Interviewer: The target is a DUF5615 domain-containing protein from a Hyphomonadaceae bacterium.

Target sequence: MRFLVDTNLPPALATWLIARGQEARHAAVVLSPQADDRAIWAEAIATGAVVITKDSDYLDLAARVGGARVVLLRCGNLKLAPFRAWFEARWPTVEGLLDLGETALELR

Starting binder: GKELNMPYIVLSLSEDGSVEVEFKEEPSEKRKKRTIRFLIRQSRRKTGKDPIFEQRFNKKENELFKRLVKEVLKELNQ

A model of the two together, with the target as the first chain:
């Protein structure tokens, strides 16, 4: 599955997804460190990527614009190691629900 | 106004393995059961036990959710 990691998430998240056999890119690398949500959403549509983000505005984009899928992370401001543990504990569920055809997930 | 016309799923996973699931924008019962079935199967593979589903705030939503869980368990245990 292909992922596009939003600019406010660590680039390491893309690396962790790649290590799990996914395709993943970070928006700051493939677009710009200043890329806004509409530019990121347009890139996700163009490439068939699932957006991973902390910004709830992407739920509005998914509902009103469509064309891509979104995983919203409600993890707060975690340092990198706790964030990795938080994400990886949830990853099998995220992968499974996306594989079943879910287009929008919010994780807490 | 801000109306989301798209169903989505909110998942809260606790360190003790309990799960809270909220279905936003009222997906069909079939779609809700698909999610519930996945979560039950995942828990059985990982722990050998059914997941602990945490209570929701709304009593009416809790009754619906409990009914759907019972229906899925009946289907899985056939």
């Amino acid at each position: 599955m292909r992922f596009l990691v939003d600019t406010n998430l660590p680039p390491a998240l893309a690396t962790w997804l790649i290590a799990r056999g996914q395709e993943a890119r970070h928006a700051a690398v493939v677009l710009s460190p200043q890329a806004d949500d509409r530019a990121i959403w347009a890139e996700a549509i163009a490439t068939g990527a699932v957006v991973i983000t902390k910004d709830s505005d992407y739920l509005d984009l998914a509902a009103r614009v469509g064309g891509a899928r979104v995983v919203l992370l409600r993890c707060g401001n975690l340092k990198l190691a706790p964030f990795r543990a938080w994400f990886e504990a949830r990853w099998p569920t995220v992968e499974g629900l996306l594989d079943l055809g879910e287009t929008a997930l919010e994780l807490r | 106004g801000k109306e989301l016309n798209m169903p989505y799923i909110v998942l809260s996973l606790s360190e003790d393995g309990s799960v809270e699931v909220e279905f936003k924008e009222e997906p069909s019962e079939k779609r809700k059961k698909r999610t519930i079935r996945f979560l039950i199967r995942q828990s059985r593979r990982k722990t050998g036990k059914d997941p602990i589903f945490e209570q929701r705030f709304n009593k009416k939503e809790n009754e619906l959710f409990k009914r759907l869980v019972k229906e899925v368990l009946k289907e899985l245990n056939q």

Designer: None of these binders has been made or tested, so every structure and binding effect is a prediction.

Interviewer: If we make L11A/Q42M in the binder, do we lose affinity?

Designer: Yes, predicted affinity falls sharply, and the variant has no reliable bound position. L11, on the binder's first strand, forms backbone hydrogen bonds with target E106 and R108 and rests against L107. Helix residue Q42 hydrogen-bonds to target T93. Alanine removes most of a hydrophobic side chain and methionine removes a polar amide, so either could be responsible.

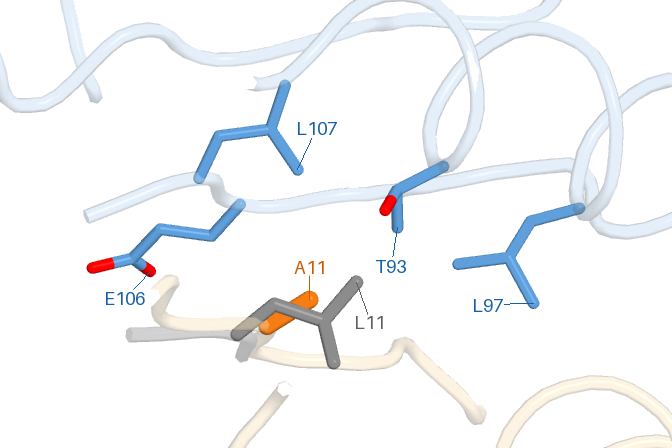
Binder mutation L11A near target T93, L97, E106 and L107, with the old side chain gray, the new one orange and target residues blue. Here and below, any dashes link polar atoms that lie close in one sampled model; only those that persist from model to model count as bonds in the text.

Interviewer: M6Y/T35Y: good idea or bad idea for binding?

Designer: Bad idea. Predicted binding drops steeply, with no dependable complex. Binder loop residue M6 lies against target A62, A63 and A104, while T35, on the helix, only grazes target L97 and E102. A bulky ring may be hard to fit at either site, but this pair can't tell us which.

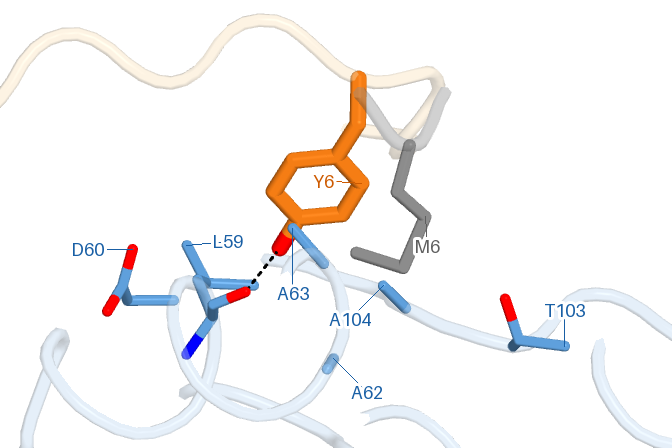
Binder mutation M6Y, with target L59, A62, A63 and A104.

Interviewer: Determine whether binding rises after S12A.

Designer: No, it stays flat in the prediction. The binder's serine just brushes target R108, and alanine does the same, so the hydroxyl seems to contribute little. We keep the starting binder as the working design.

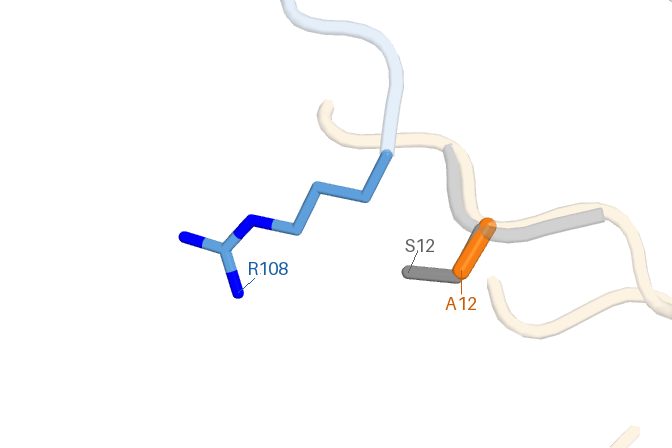
Binder mutation S12A beside target R108.

Interviewer: Is the R34Y variant likely to gain or lose affinity?

Designer: Likely to lose a great deal, and it has no convincing placement on the target. From the binder's helix, R34 lies against target L100, hydrogen-bonds to its backbone and forms a salt bridge with E102. Tyrosine gives up both the positive charge and the flexible reach, which probably makes it a poor match for this acidic spot.

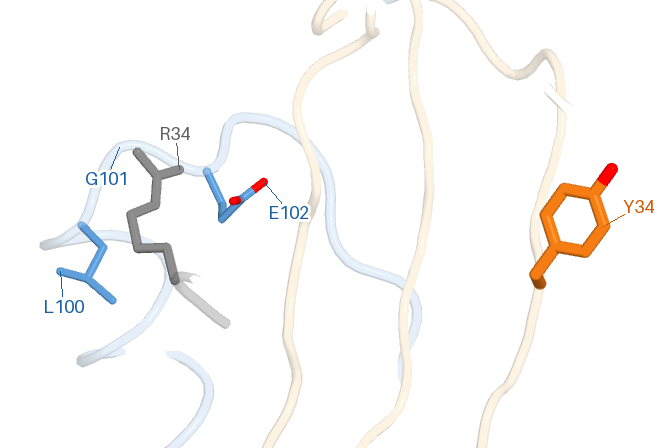
Binder mutation R34Y overlaid on the working design's pose, with target L100, G101 and E102.

Interviewer: Do we lose affinity if we make I9E/Q42T?

Designer: Yes, the predicted loss is large, and the binding arrangement becomes uncertain. Binder I9 pairs its backbone with target A104 and E106 and touches E102 and L105. Glutamate would put a negative charge beside E102 and a hydrophobic leucine, a plausible mismatch. But threonine at binder position 42 might also be too short to reach target T93.

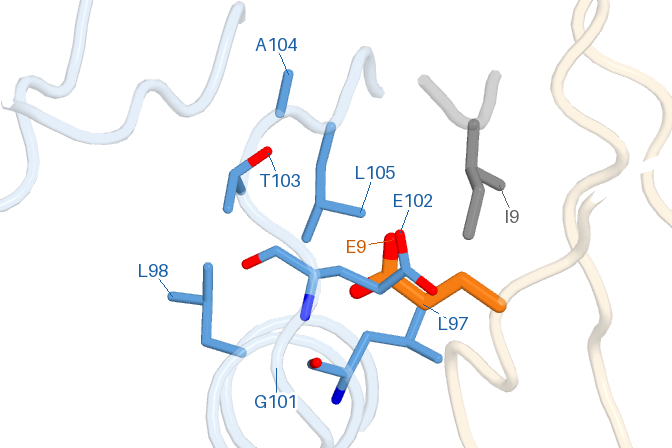
Binder mutation I9E overlaid on the working design's pose, with target L97, E102, A104 and L105.

Interviewer: Is L4Y/Y8Q a good idea or a bad one?

Designer: A bad one. Computed binding is far weaker, with no trustworthy pose. Binder L4 covers target L59, D60 and A63, and Y8 meets L59 and A104. Enlarging one residue and putting a polar amide at the other could disrupt their shared hold on that leucine, though I can't separate the effects.

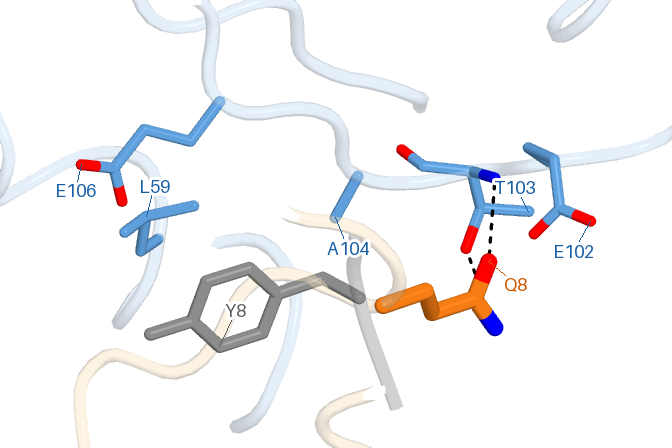
Binder mutation Y8Q, with target L59, A104 and E106.

Interviewer: Determine whether binding rises with Y8V alone.

Designer: No, predicted binding is about level. Valine still reaches target L59 and A104, which suggests a small hydrophobic residue can replace the ring. Elsewhere, binder K24 gains a salt bridge with target E106 but comes near the like-charged R108, and binder L4 loses touch with target D60. We keep Y8.

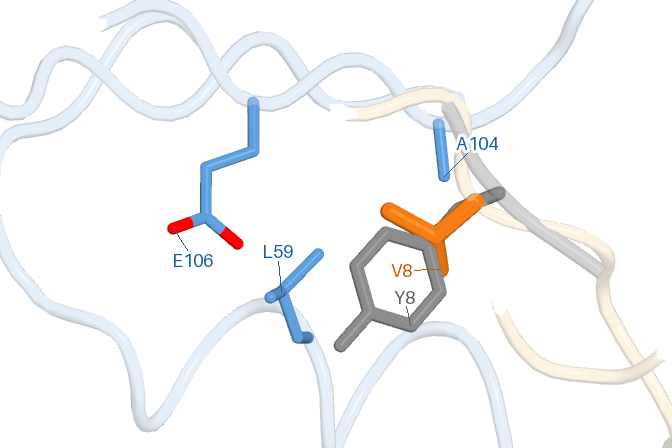
Binder mutation Y8V, with target L59, A104 and E106.

Interviewer: Assess whether K2W/M6L is likely to gain or lose affinity.

Designer: Likely to lose it. Binder K2 has no lasting contact, whereas tryptophan leans on target D60 and R64. Leucine at position 6 keeps methionine's partners, target A62, A63 and A104, and binder L11 picks up target T93. The contacts don't explain the decline, but they show that touching more of the target needn't improve a design.

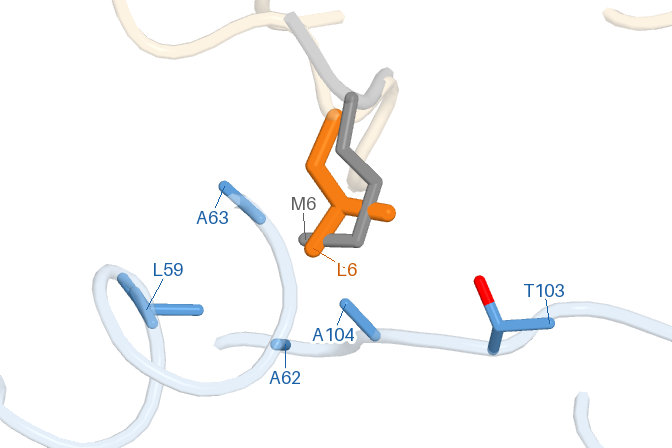
Binder mutation M6L, with target L59, A62, A63 and A104.

Interviewer: If we make L4M/T35Y, does affinity suffer?

Designer: Yes, heavily, according to the prediction, and no clear bound pose emerges. Methionine is a fairly mild replacement for binder L4 against target L59, D60 and A63. T35Y has now appeared in two variants with large losses, so I suspect crowding near target L97 and E102. Neither variant isolates it, though.

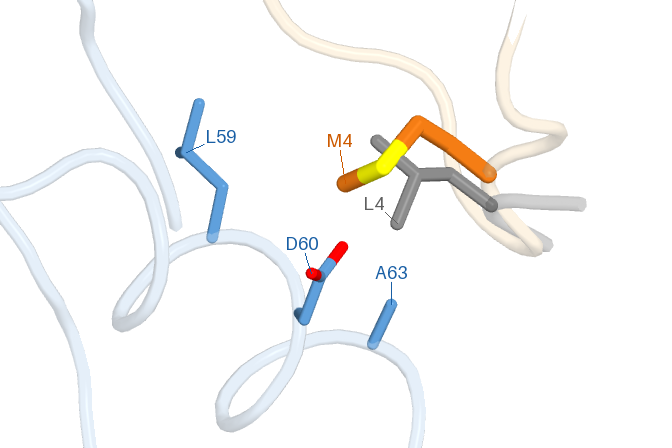
Binder mutation L4M, with target L59, D60 and A63.

Interviewer: S12K/Q42M: good or bad for binding?

Designer: Neither, really. Predicted binding holds steady, so neither is adopted. Lysine makes fuller contact with target R108 than serine does. Methionine gives up the hydrogen bond to target T93 and settles against P92, while binder L11 and L13 gain contact with T93. Since Q42M is tolerated here, L11A looks the likelier cause of the loss in our first variant.

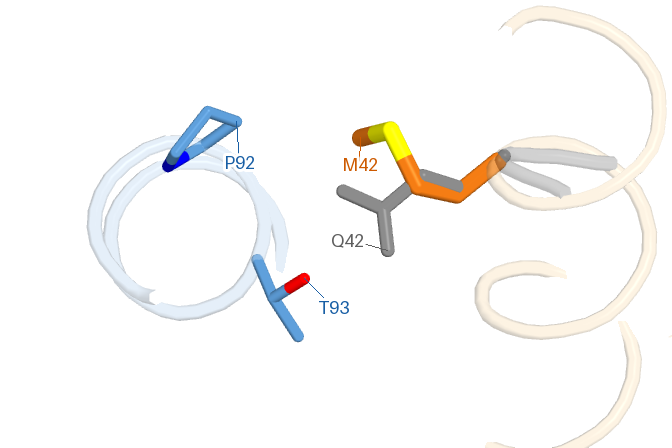
Binder mutation Q42M, with target P92 and T93.

Interviewer: Determine whether binding rises after S14G.

Designer: Yes, it is predicted to rise, and this variant becomes the working design. Neither serine nor glycine holds a steady contact with the target, so contacts offer no explanation. The position follows binder L13, which hydrogen-bonds to target R90 and R108. Glycine's backbone freedom might help that end of the strand settle, but that is conjecture.

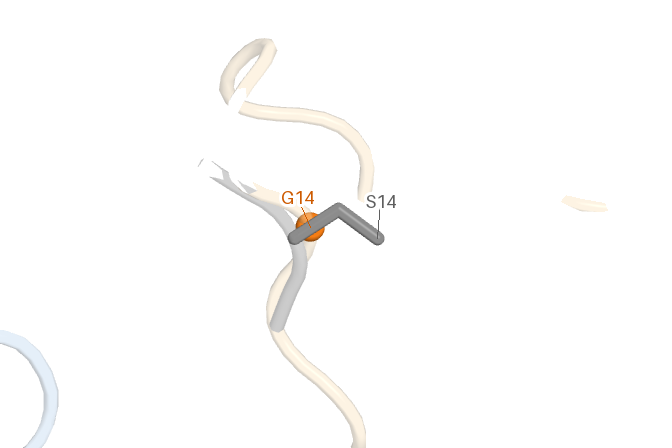
Binder mutation S14G, with no target residue close enough to draw.

Interviewer: On that background, is L4I/Q42E likely to gain or lose affinity?

Designer: Likely neither; affinity probably holds. Binder L4 now touches target L59 and D60, and isoleucine keeps only L59. Glutamate preserves glutamine's contact and hydrogen bond with target T93 and adds a bond to its backbone. That brings no net benefit for the pair, so the working design still carries only S14G.

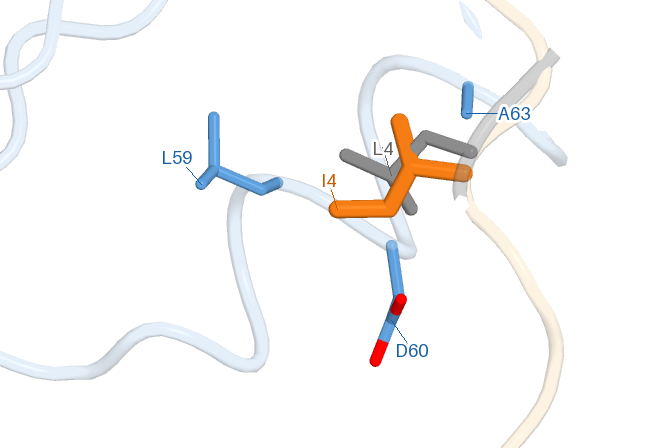
Binder mutation L4I, with target L59, D60 and A63.

Interviewer: If we make F38A, do we lose affinity?

Designer: Yes, predicted affinity falls a long way. The binder's phenylalanine spreads across T93, G96, L97 and L100 on a target helix, whereas alanine scarcely reaches the two leucines. Binder Q42 also loses its hydrogen bond to target T93 and gains contact with P92. Target G96 has no side chain, so it probably leaves a hollow that a broad ring fills and a methyl group cannot.

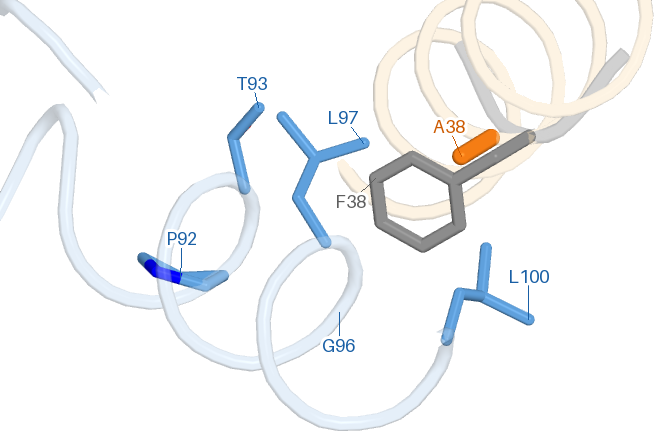
Binder mutation F38A, with target T93, G96, L97 and L100.

Interviewer: What about T35I, good idea or bad?

Designer: Bad idea; modelled binding drops. In the working design, binder T35 sits against target L97. Isoleucine keeps that contact and adds target E102, but binder R34 loses its hydrogen bond to the backbone of target L100. Extra hydrophobic bulk beside the glutamate may be unwelcome, which would also fit both variants containing T35Y.

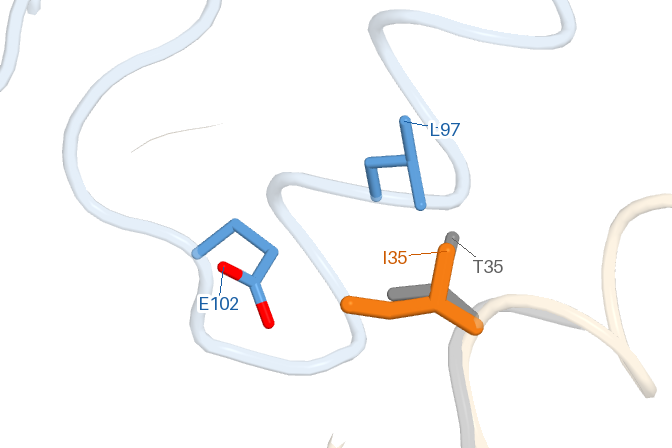
Binder mutation T35I, with target L97 and E102.

Interviewer: Determine whether binding rises after L11A/V19I.

Designer: No, it falls steeply in the prediction. Alanine keeps the backbone bonds to target E106 and R108 but loses L107. Position 19, on the binder's second strand, stays clear of the target. Binder T35 gains a hydrogen bond to target E102, while R34 loses its salt bridge there and Q42 loses its packing against target T93. Both L11A variants fare poorly, suggesting the strand needs a hydrophobic anchor as well as backbone pairing, although each includes another mutation.

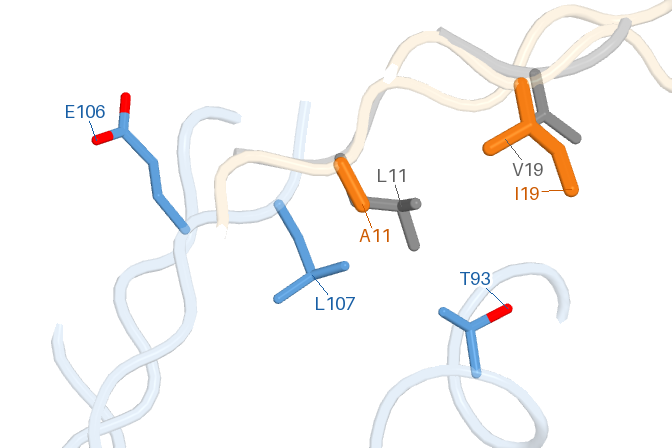
Binder mutations L11A/V19I, with target T93, E106 and L107.

Interviewer: Assess whether V21I is likely to gain or lose affinity.

Designer: Likely to lose it. This is also on the binder's second strand, and neither residue makes a lasting target contact. The extra carbon might disturb the binder's own packing, but the interface doesn't reveal a cause.

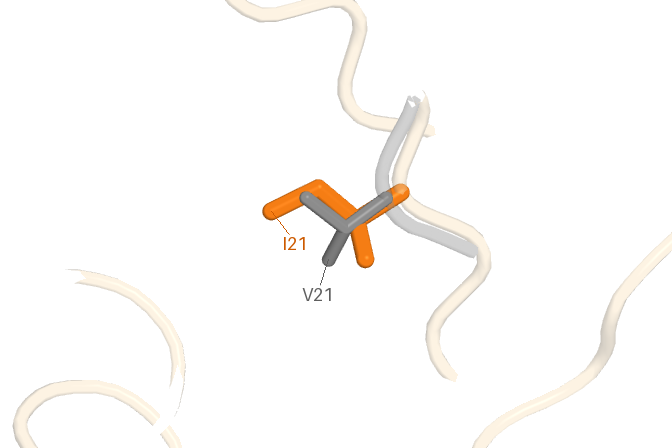
Binder mutation V21I, with no target residue near enough to show.

Interviewer: If we make L4I/K32R, do we lose affinity?

Designer: No, we are predicted to gain it, and both mutations enter the working design. Isoleucine again keeps target L59 and lets go of D60. Position 32, on the binder's helix, has no steady target contact as lysine or arginine. L4I gave no gain alongside Q42E, so K32R may contribute, but neither is isolated and the contacts don't account for the improvement.

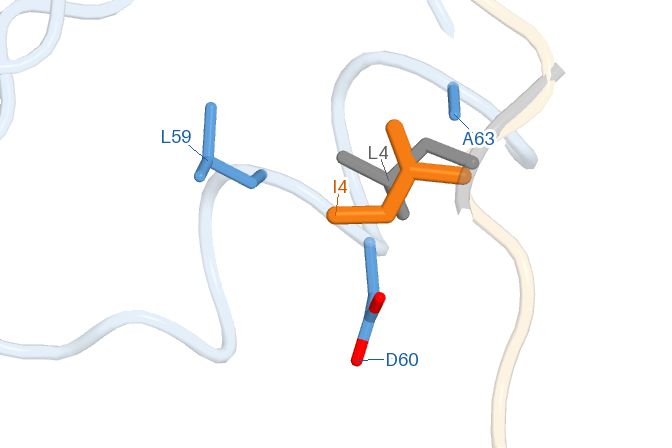
Binder mutation L4I, near target L59, D60 and A63.

Interviewer: Which design comes out best overall?

Designer: The one carrying L4I/S14G/K32R. It is predicted to bind far better than the starting binder, with a confidently modelled interface.

Final sequence: GKEINMPYIVLSLGEDGSVEVEFKEEPSEKRRKRTIRFLIRQSRRKTGKDPIFEQRFNKKENELFKRLVKEVLKELNQ

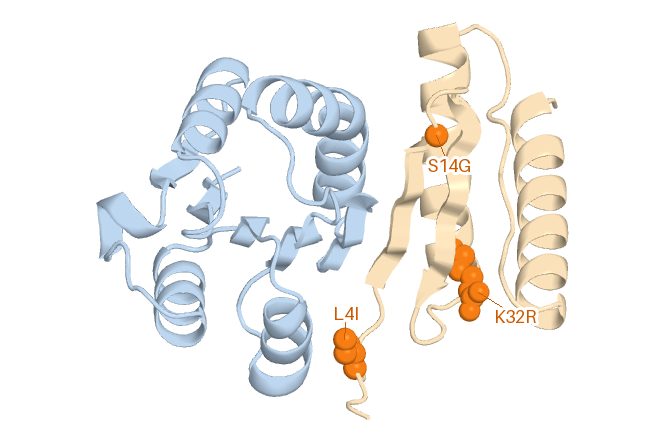
The whole final complex, with the target pale blue, the binder pale orange and the side chains that differ from the start as orange spheres.

Interviewer: So what does this target want from a binder?

Designer: The predictions favor a strand paired along the target's edge, with binder I9, L11 and L13 forming backbone hydrogen bonds to target A104, E106 and R108. Hydrophobic side chains appear to secure it, notably I9 against target L105 and L11 against L107. Just before that stretch, binder I4, M6 and Y8 cover the patch around target L59, A62, A63 and A104, and valine can serve at position 8.

On the binder's helix, they favor a large hydrophobic ring at 38, over target G96, L97 and L100, and a small residue at 35. Binder R31 supplies a positive partner for target E102. Arginine is strongly preferred to tyrosine at 34, although in the final design it keeps only its contact with target L100, so its polar bonds may not be the whole reason. Binder positions 12 and 42 are more forgiving.

The predictions argue against shrinking binder F38, enlarging T35 or V21, and putting tyrosine at 34. Less certainly, because those mutations came in pairs, they discourage trimming L11 or placing an acid at 9. They also favor glycine at 14, and isoleucine at 4 together with arginine at 32, none of which adds a target contact of its own, so positions off the interface deserve attention too.